The target is a bacterial thioesterase.

Target sequence: MTKPTTLPDIADYPARVTVPLRYNDTDRQGHVNNAVFVTLLETGRVRLLYSGDKGLSPPGTQFVIANLNLDYVAELDWRYPTEVGSGIAKIGTSSIQFSQMIVQEGKVAGRAETVIVLMDDKTRKATPIPDETRALLRQFALPGMVE

Starting minibinder: SEVKLRIVITLDKEKGVSVRVEGEPSSEKERRKVKEVLAAVLSAARRDNDPDLAEAAEKALKKLLS

Folding the sequences together gives this model.
């Protein structure tokens, strides 16, 4: 199957969360501070990673950002909620590559490619994603996900 | 209307963590966007006790402001 020439719709993302904004998130010009994009993307990933009763990182490990490619497309308006879509494009040995989208009022506000790595807290080195965690992650795969 | 600026975090086994901005911010508005995003990355790295990422984000901020 050839890859589509258009980007996915928010509805095509297996994990979606609605996040309200606050007036305090605005800058001096009345526009939402662009740092909020990073926070929204994180919220989308965290909601996916903790979709059950337990987090997906084993004790003594944590996920850390290894890559973030953020495309700012449009400004956000604090008066309307945002929707963050998240899906997994790749699961490596120790890494997870997400494709994420921020939408507000039917408009794309941002897109991101985000890679996180499972790190052992003591050694500060990448550690393999356990099979149990990998199985749960597959539930959020985008079409064409690679391992 | 499409913004082509990207914040790229690279974890390299030999060089460690780096943070860079792809593209050239050409306006004060674009520079402010990049600064705000980098500041958020720095804040998150400090919250998570990731000193290598925090240092890398701080270096990227200094480079942007020079």
């Amino acid at each position: 199957m050839t890859k589509p020439t258009t980007l996915p719709d928010i509805a095509d993302y297996p994990a979606r969360v609605t996040v309200p904004l606050r007036y305090n998130d605005t800058d001096r010009q009345g526009h939402v501070n662009n740092a909020v994009f990073v926070t929204l993307l994180e919220t989308g990933r965290v909601r996916l990673l903790y979709s059950g009763d337990k987090g997906l990182s084993p004790p003594g490990t944590q996920f850390v950002i290894a890559n973030l490619n953020l495309d700012y497309v449009a400004e956000l308006d604090w008066r309307y909620p945002t929707e963050v879509g998240s899906g997994i494009a790749k699961i490596g040995t120790s890494s997870i590559q997400f494709s994420q989208m921020i939408v507000q009022e039917g408009k794309v506000a941002g897109r991101a490619e985000t890679v996180i790595v499972l790190m052992d807290d003591k050694t500060r080195k990448a550690t393999p994603i356990p099979d149990e965690t990998r199985a749960l992650l597959r539930q959020f795969a985008l079409p064409g996900m690679v391992e | 209307s499409e913004v082509k600026l990207r914040i790229v975090i690279t974890l390299d086994k030999e060089k460690g963590v780096s943070v860079r901005v792809e593209g050239e911010p050409s306006s004060e508005k674009e520079r402010r966007k990049v600064k705000e995003v980098l500041a958020a990355v720095l804040s998150a790295a400090r919250r998570d006790n990731d000193p290598d990422l925090a240092e890398a984000a701080e270096k990227a901020l200094k480079k942007l402001l020079s």

Every structure and binding outcome here is predicted by computer; none has been measured.

The first design swaps E to D at position 36 and V to L at position 41, and predicted binding shows no real change from the starting binder, our initial incumbent. On the binder's first helix, E36 rests against target N33 and N34 and hydrogen bonds to N34, but lies near the like-charged D27. The shorter D36 escapes that repulsion and still bonds to N34, though no longer to its backbone. L41 only grazes target V38. The incumbent stays.

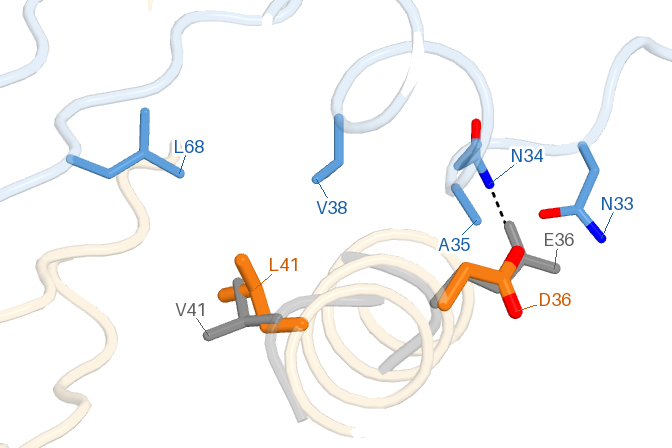
E to D at position 36 and V to L at position 41 near target N33, N34, A35 and V38, with old side chains gray, new ones orange and target residues blue. Each close-up shows one of several predicted models, with close polar atoms joined by dashes; the text counts only contacts that most of the models share.

The affinity predicted for K to E at position 33 with E to K at position 36 trails the incumbent's. Binder K33 normally lies against target N34 and Y72. A lysine at 36 might seem a good partner for target D27, but this design has no reliable docked structure, so we cannot tell which charge reversal does the harm. Both are dropped.

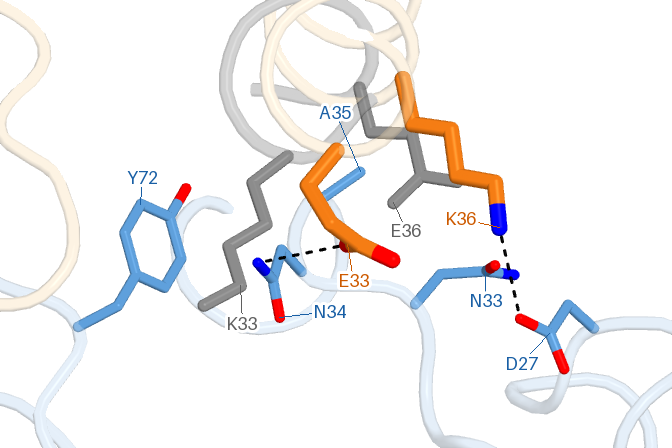
K to E at position 33 and E to K at position 36, with target D27, N33, N34 and Y72.

Set against the incumbent, the design with L to E at position 11 and N to Q at position 49 is predicted to bind less well. Binder L11, on the first strand, touches target A66, while N49, in a loop, has no steady partner. Putting an acid beside that nonpolar methyl group is a plausible cost, but the model cannot place this binder with confidence. Neither swap is kept.

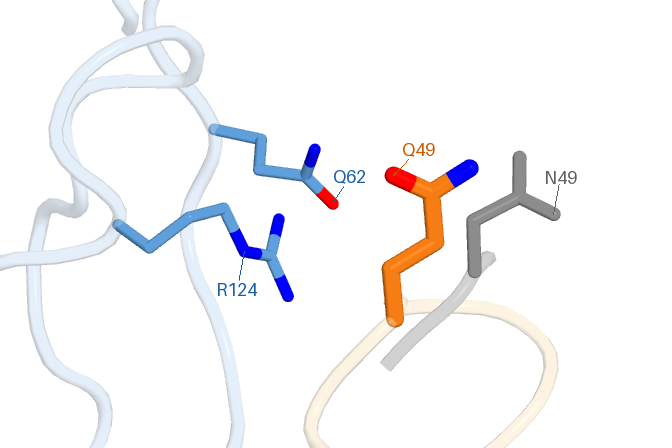
N to Q at position 49, with target Q62 and R124.

Next come I to V at position 7 and N to D at position 49, a predicted regression. Binder I7 only brushes the target strand from L68 to L70, and valine removes just one carbon, while D49 adds a charge. No dependable complex emerges, and the sparse old contacts do not explain why. The incumbent stands.

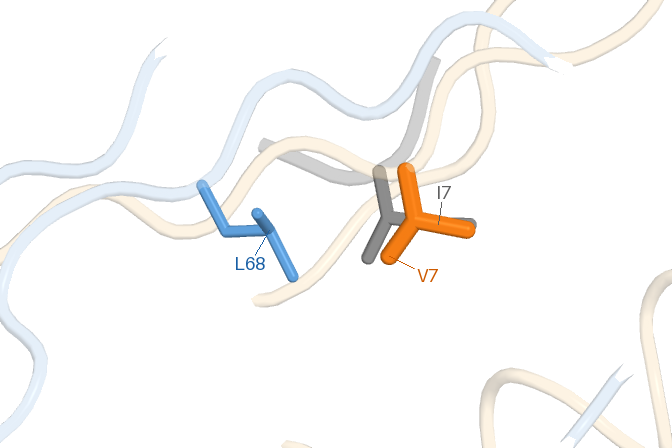
I to V at position 7, with target L68.

With V to D at position 37, computed affinity falls below the incumbent's. Binder V37 sits against target N34 and V38, and the aspartate design finds no convincing placement. This lone swap is easier to interpret: burying a carboxylate against V38 probably strips away its water without supplying a compensating charge. Valine stays.

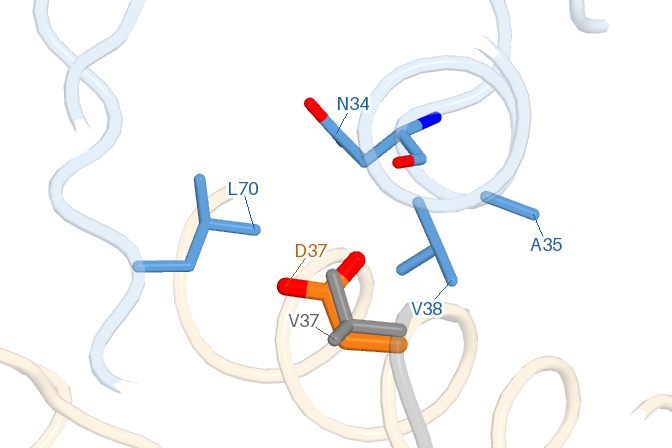
V to D at position 37, laid onto the earlier design's pose, with target N34, A35, V38 and L70.

The design with I to L at position 9 proves indistinguishable from the incumbent in predicted binding. Binder I9 contacts target I65 and A66 and hydrogen bonds to N67. L9 instead pairs backbone to backbone with L68, and binder L5 and I7 pair likewise with target Y72 and L70. This is how a strand joins a neighboring sheet, yet the tidier pairing brings no clear gain here, and the swap is left behind.

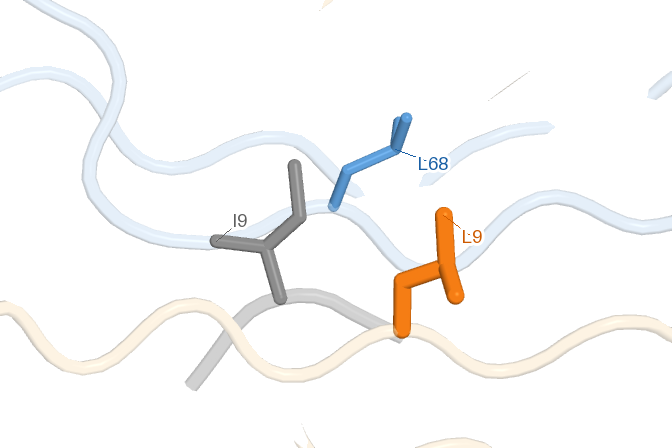
I to L at position 9 beside target L68, with the old binder laid onto the new pose.

Swapping V to M at position 37 is a predicted improvement. Valine touches target N34 and V38, whereas the longer, flexible methionine keeps N34 and reaches Y72. Binder L5 and I7 again pair with the target strand, and K33 picks up target E75, although E36 loses a hydrogen bond to N34. Taken with the aspartate result, this suggests a site suited to a nonpolar side chain with some reach. The M37 design becomes the incumbent.

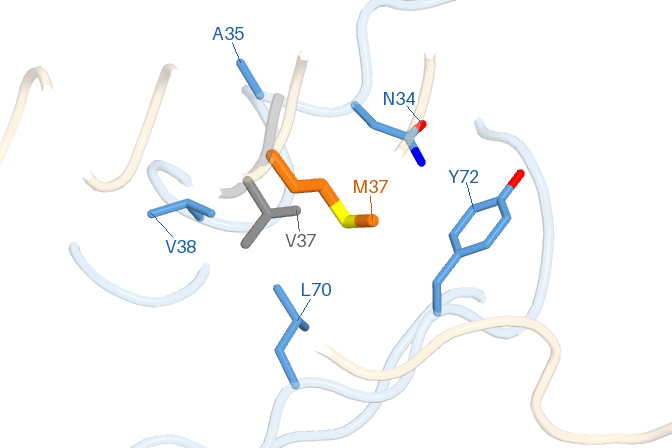
V to M at position 37, with target N34, V38, L70 and Y72.

The affinity modelled for L to Y at position 5 with E to Q at position 36 exceeds the incumbent's. Binder L5 meets target Y72 through the backbone, while Y5 packs against it. Q36 retains glutamate's contacts with target N33 and N34 and adds a hydrogen bond to D27, since an amide can donate to an acid that a carboxylate would repel. Either swap could be responsible, and both carry forward.

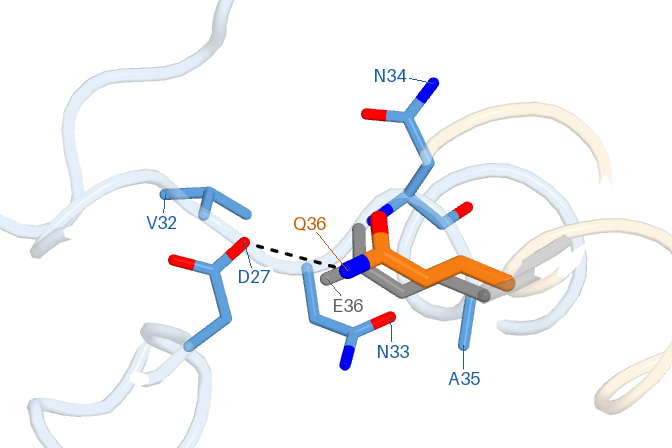
E to Q at position 36, with target D27, N33 and N34.

Compared with this incumbent, the design with Y to K at position 5 and D to H at position 48 is predicted to bind far more weakly. It gives up the binder's aromatic contact with target Y72, and also removes an acid lying close to target E42, which ought to be welcome. That makes the lost ring a reasonable suspect, but with no trustworthy complex, histidine cannot be cleared. Both are discarded.

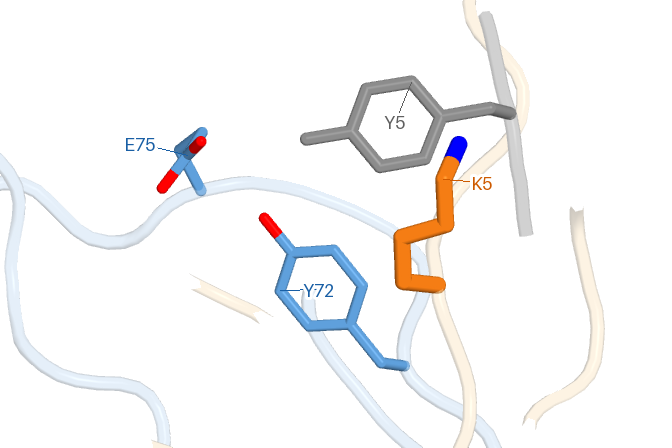
Y to K at position 5, laid onto the earlier design's pose, with target Y72 and E75.

Now T to H at position 10 joins D to N at position 50, and predicted binding improves. Binder T10 hydrogen bonds to target N69, while H10 bonds to N67. At 50, an acid lying against the nonpolar target V64 becomes a neutral amide that scarcely meets it, perhaps easing an awkward contact. Binder R6, I9 and M37 also gain packing on target N69, I65 and F37, respectively. The pair is kept, with the credit undivided.

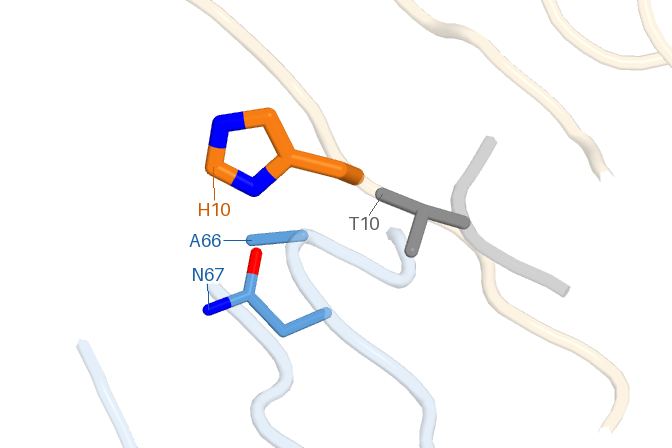
T to H at position 10 near target A66 and N67, with the old binder laid onto the new pose.

L to R at position 11 lifts expected affinity above the incumbent's. Binder R11 preserves leucine's packing and backbone pairing with target A66 and adds a hydrogen bond to the backbone of I65. Arginine's long stem can probably stand in for leucine while its tip donates to a carbonyl, something the glutamate tried earlier cannot do. R11 is adopted.

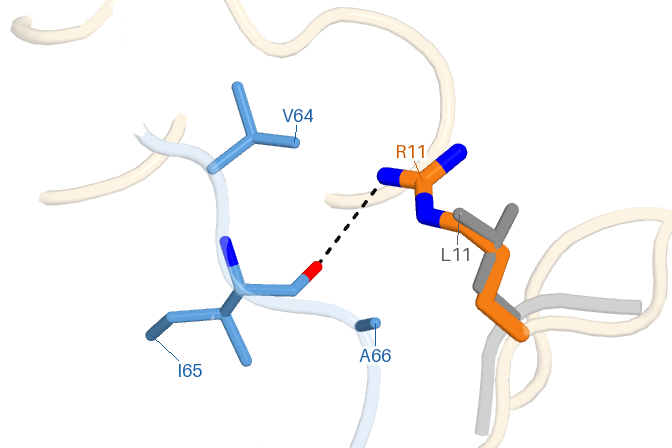
L to R at position 11, with target V64, I65 and A66.

The design with I to W at position 7 and R to K at position 47 is computed to be far inferior to the incumbent. Binder I7 both pairs with and packs against target L70, and R47 forms a salt bridge with target E42. Tryptophan may be too bulky for the seam between the strands, or lysine may bridge less well despite keeping the charge. The prediction offers no firm pose to decide between them, and neither survives.

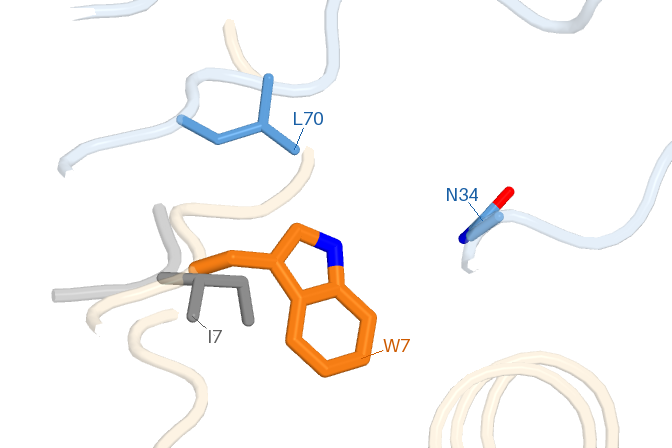
I to W at position 7, with target N34 and L70.

Swapping E to D at position 2 and I to V at position 9 gives a predicted advance. Binder E2 hardly reaches the target, but D2 rests on V73 and forms a salt bridge with R111. V9 keeps the backbone pairing with target L68 and trades contact with I65 for N67, to which binder R11 now hydrogen bonds. The new charge pair and valine's liking for strands could each contribute. This is the new incumbent.

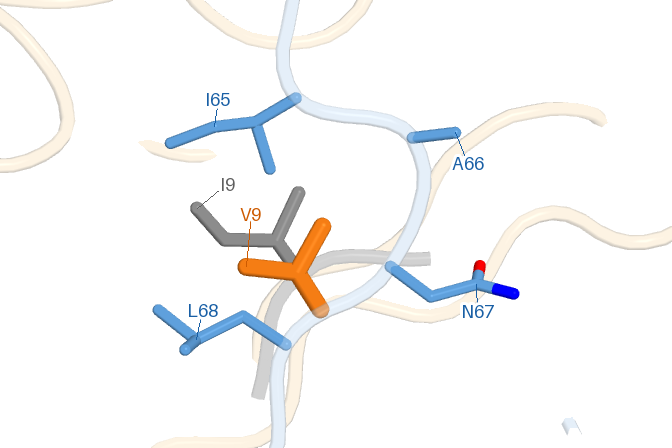
I to V at position 9, with target I65, A66, N67 and L68.

Predicted affinity with V to L at position 9 and N to T at position 50 about equals the incumbent's. Binder L9 makes the same contacts as valine with target N67 and L68. T50 gives up a hydrogen bond to the backbone of target I65 and leans on V64 instead. Elsewhere, binder D48 leaves target E42 and bonds to R124, while R11 and L53 lose contacts. Gains and losses seem to cancel, so the incumbent remains.

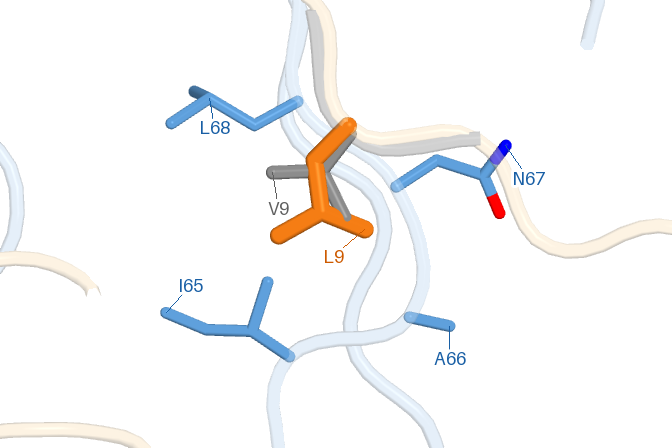
V to L at position 9, with target N67 and L68.

Against the incumbent, the design with A to G at position 40 is predicted to bind about equally well. Binder A40 nestles against target A35 and V38, which glycine barely reaches. Meanwhile binder Q36 regains its bond to target D27, and M37 touches L70. The methyl group appears dispensable, perhaps because these neighbors compensate, but alanine is retained.

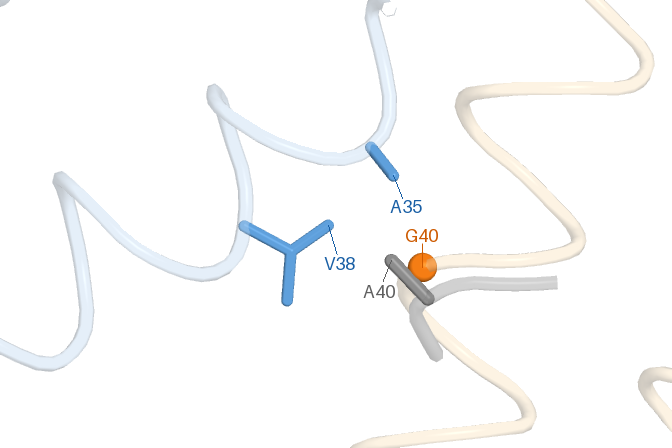
A to G at position 40, with target A35 and V38.

Combining I to V at position 7 with A to L at position 40 is a predicted step back. Binder V7 still pairs with target L70, and L40 touches the same A35 and V38 as alanine. The losses lie elsewhere: binder V9 leaves target N67, and N50 and L53 leave I65. Leucine may wedge the helix outward, but V7 also appears in an earlier weaker design, so the cause stays open. Neither is kept.

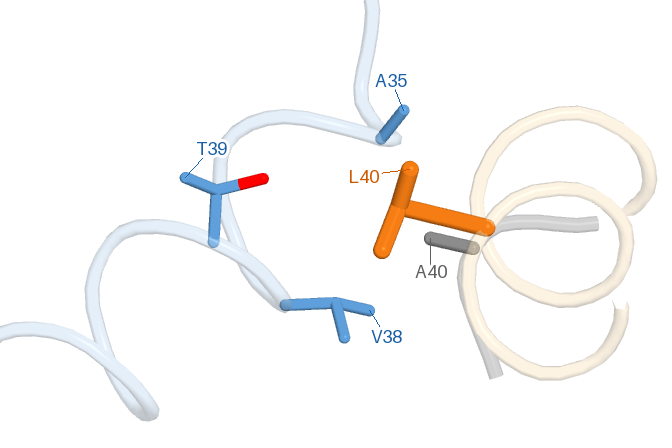
A to L at position 40, with target A35, V38 and T39.

The affinity computed for K to Y at position 4 with D to L at position 48 is lower than the incumbent's. Binder Y4 keeps lysine's backbone pairing and packing with target Y72 but loses V73. L48 removes the like-charge contact with target E42, yet only skims E42, Q62 and V64, probably leaving a greasy side chain exposed. Both swaps are set aside.

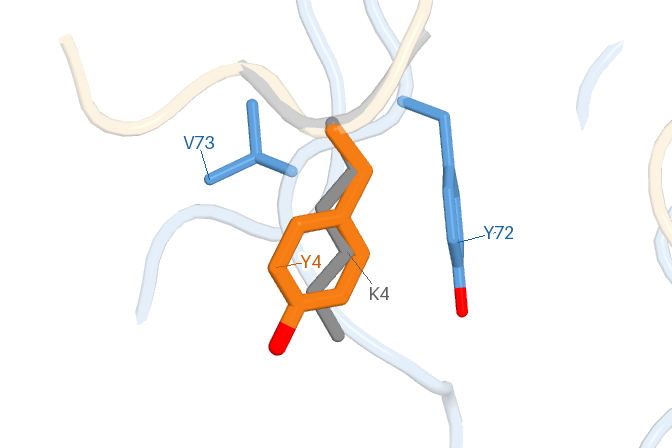
K to Y at position 4, with target Y72 and V73.

The best design overall is the one that introduces D2 and V9, and it also carries Y5, H10, R11, Q36, M37 and N50. It is predicted to bind far better than the starting binder, with a confidently modelled interface.

Final sequence: SDVKYRIVVHRDKEKGVSVRVEGEPSSEKERRKVKQMLAAVLSAARRDNNPDLAEAAEKALKKLLS

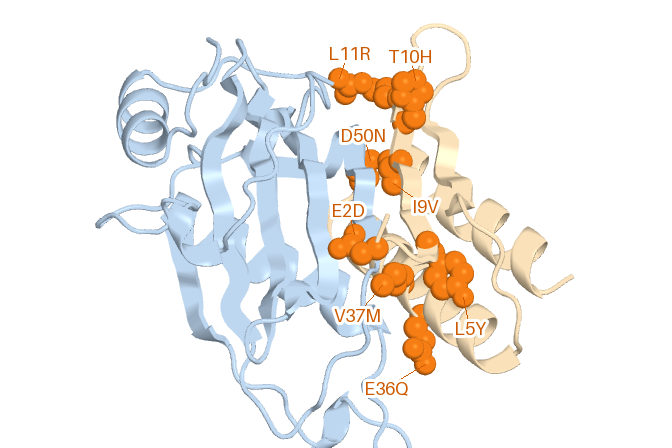
The whole final complex, with the target pale blue, the binder pale orange and side chains that differ from the start as orange spheres.

For this target, the predictions favor a binder strand laid along target N67 to Y72, with backbone pairing from binder positions 4, 5, 7 and 9. Isoleucine suits 7, and 9 accepts valine, leucine or isoleucine. Arginine at 11, able both to pack and to donate hydrogen bonds, helps on its own. Tyrosine at 5, against target Y72, and histidine at 10 are supported only as members of paired swaps.

On the binder's helix, the clearest predicted preference is methionine at 37, reaching target N34, F37 and Y72. The best design also has a neutral amide at 36 beside target N33 and N34, and a small residue at 40 facing A35 and V38. Around the rim, it matches charges: binder D2 with target R111, R6 with D71, K29 and K33 with E75, and R47 with E42. Binder N50 and L53 hold target I65.

The predictions argue most directly against an acid at binder position 37. More tentatively, since these swaps come in pairs, they disfavor an acid at 11, reversed charges at 33 and 36, lysine at 5, valine or tryptophan at 7, and bulk at 40. Neither design that replaces D48 with histidine or leucine fares well, so removing an apparent repulsion is no guarantee of better predicted binding.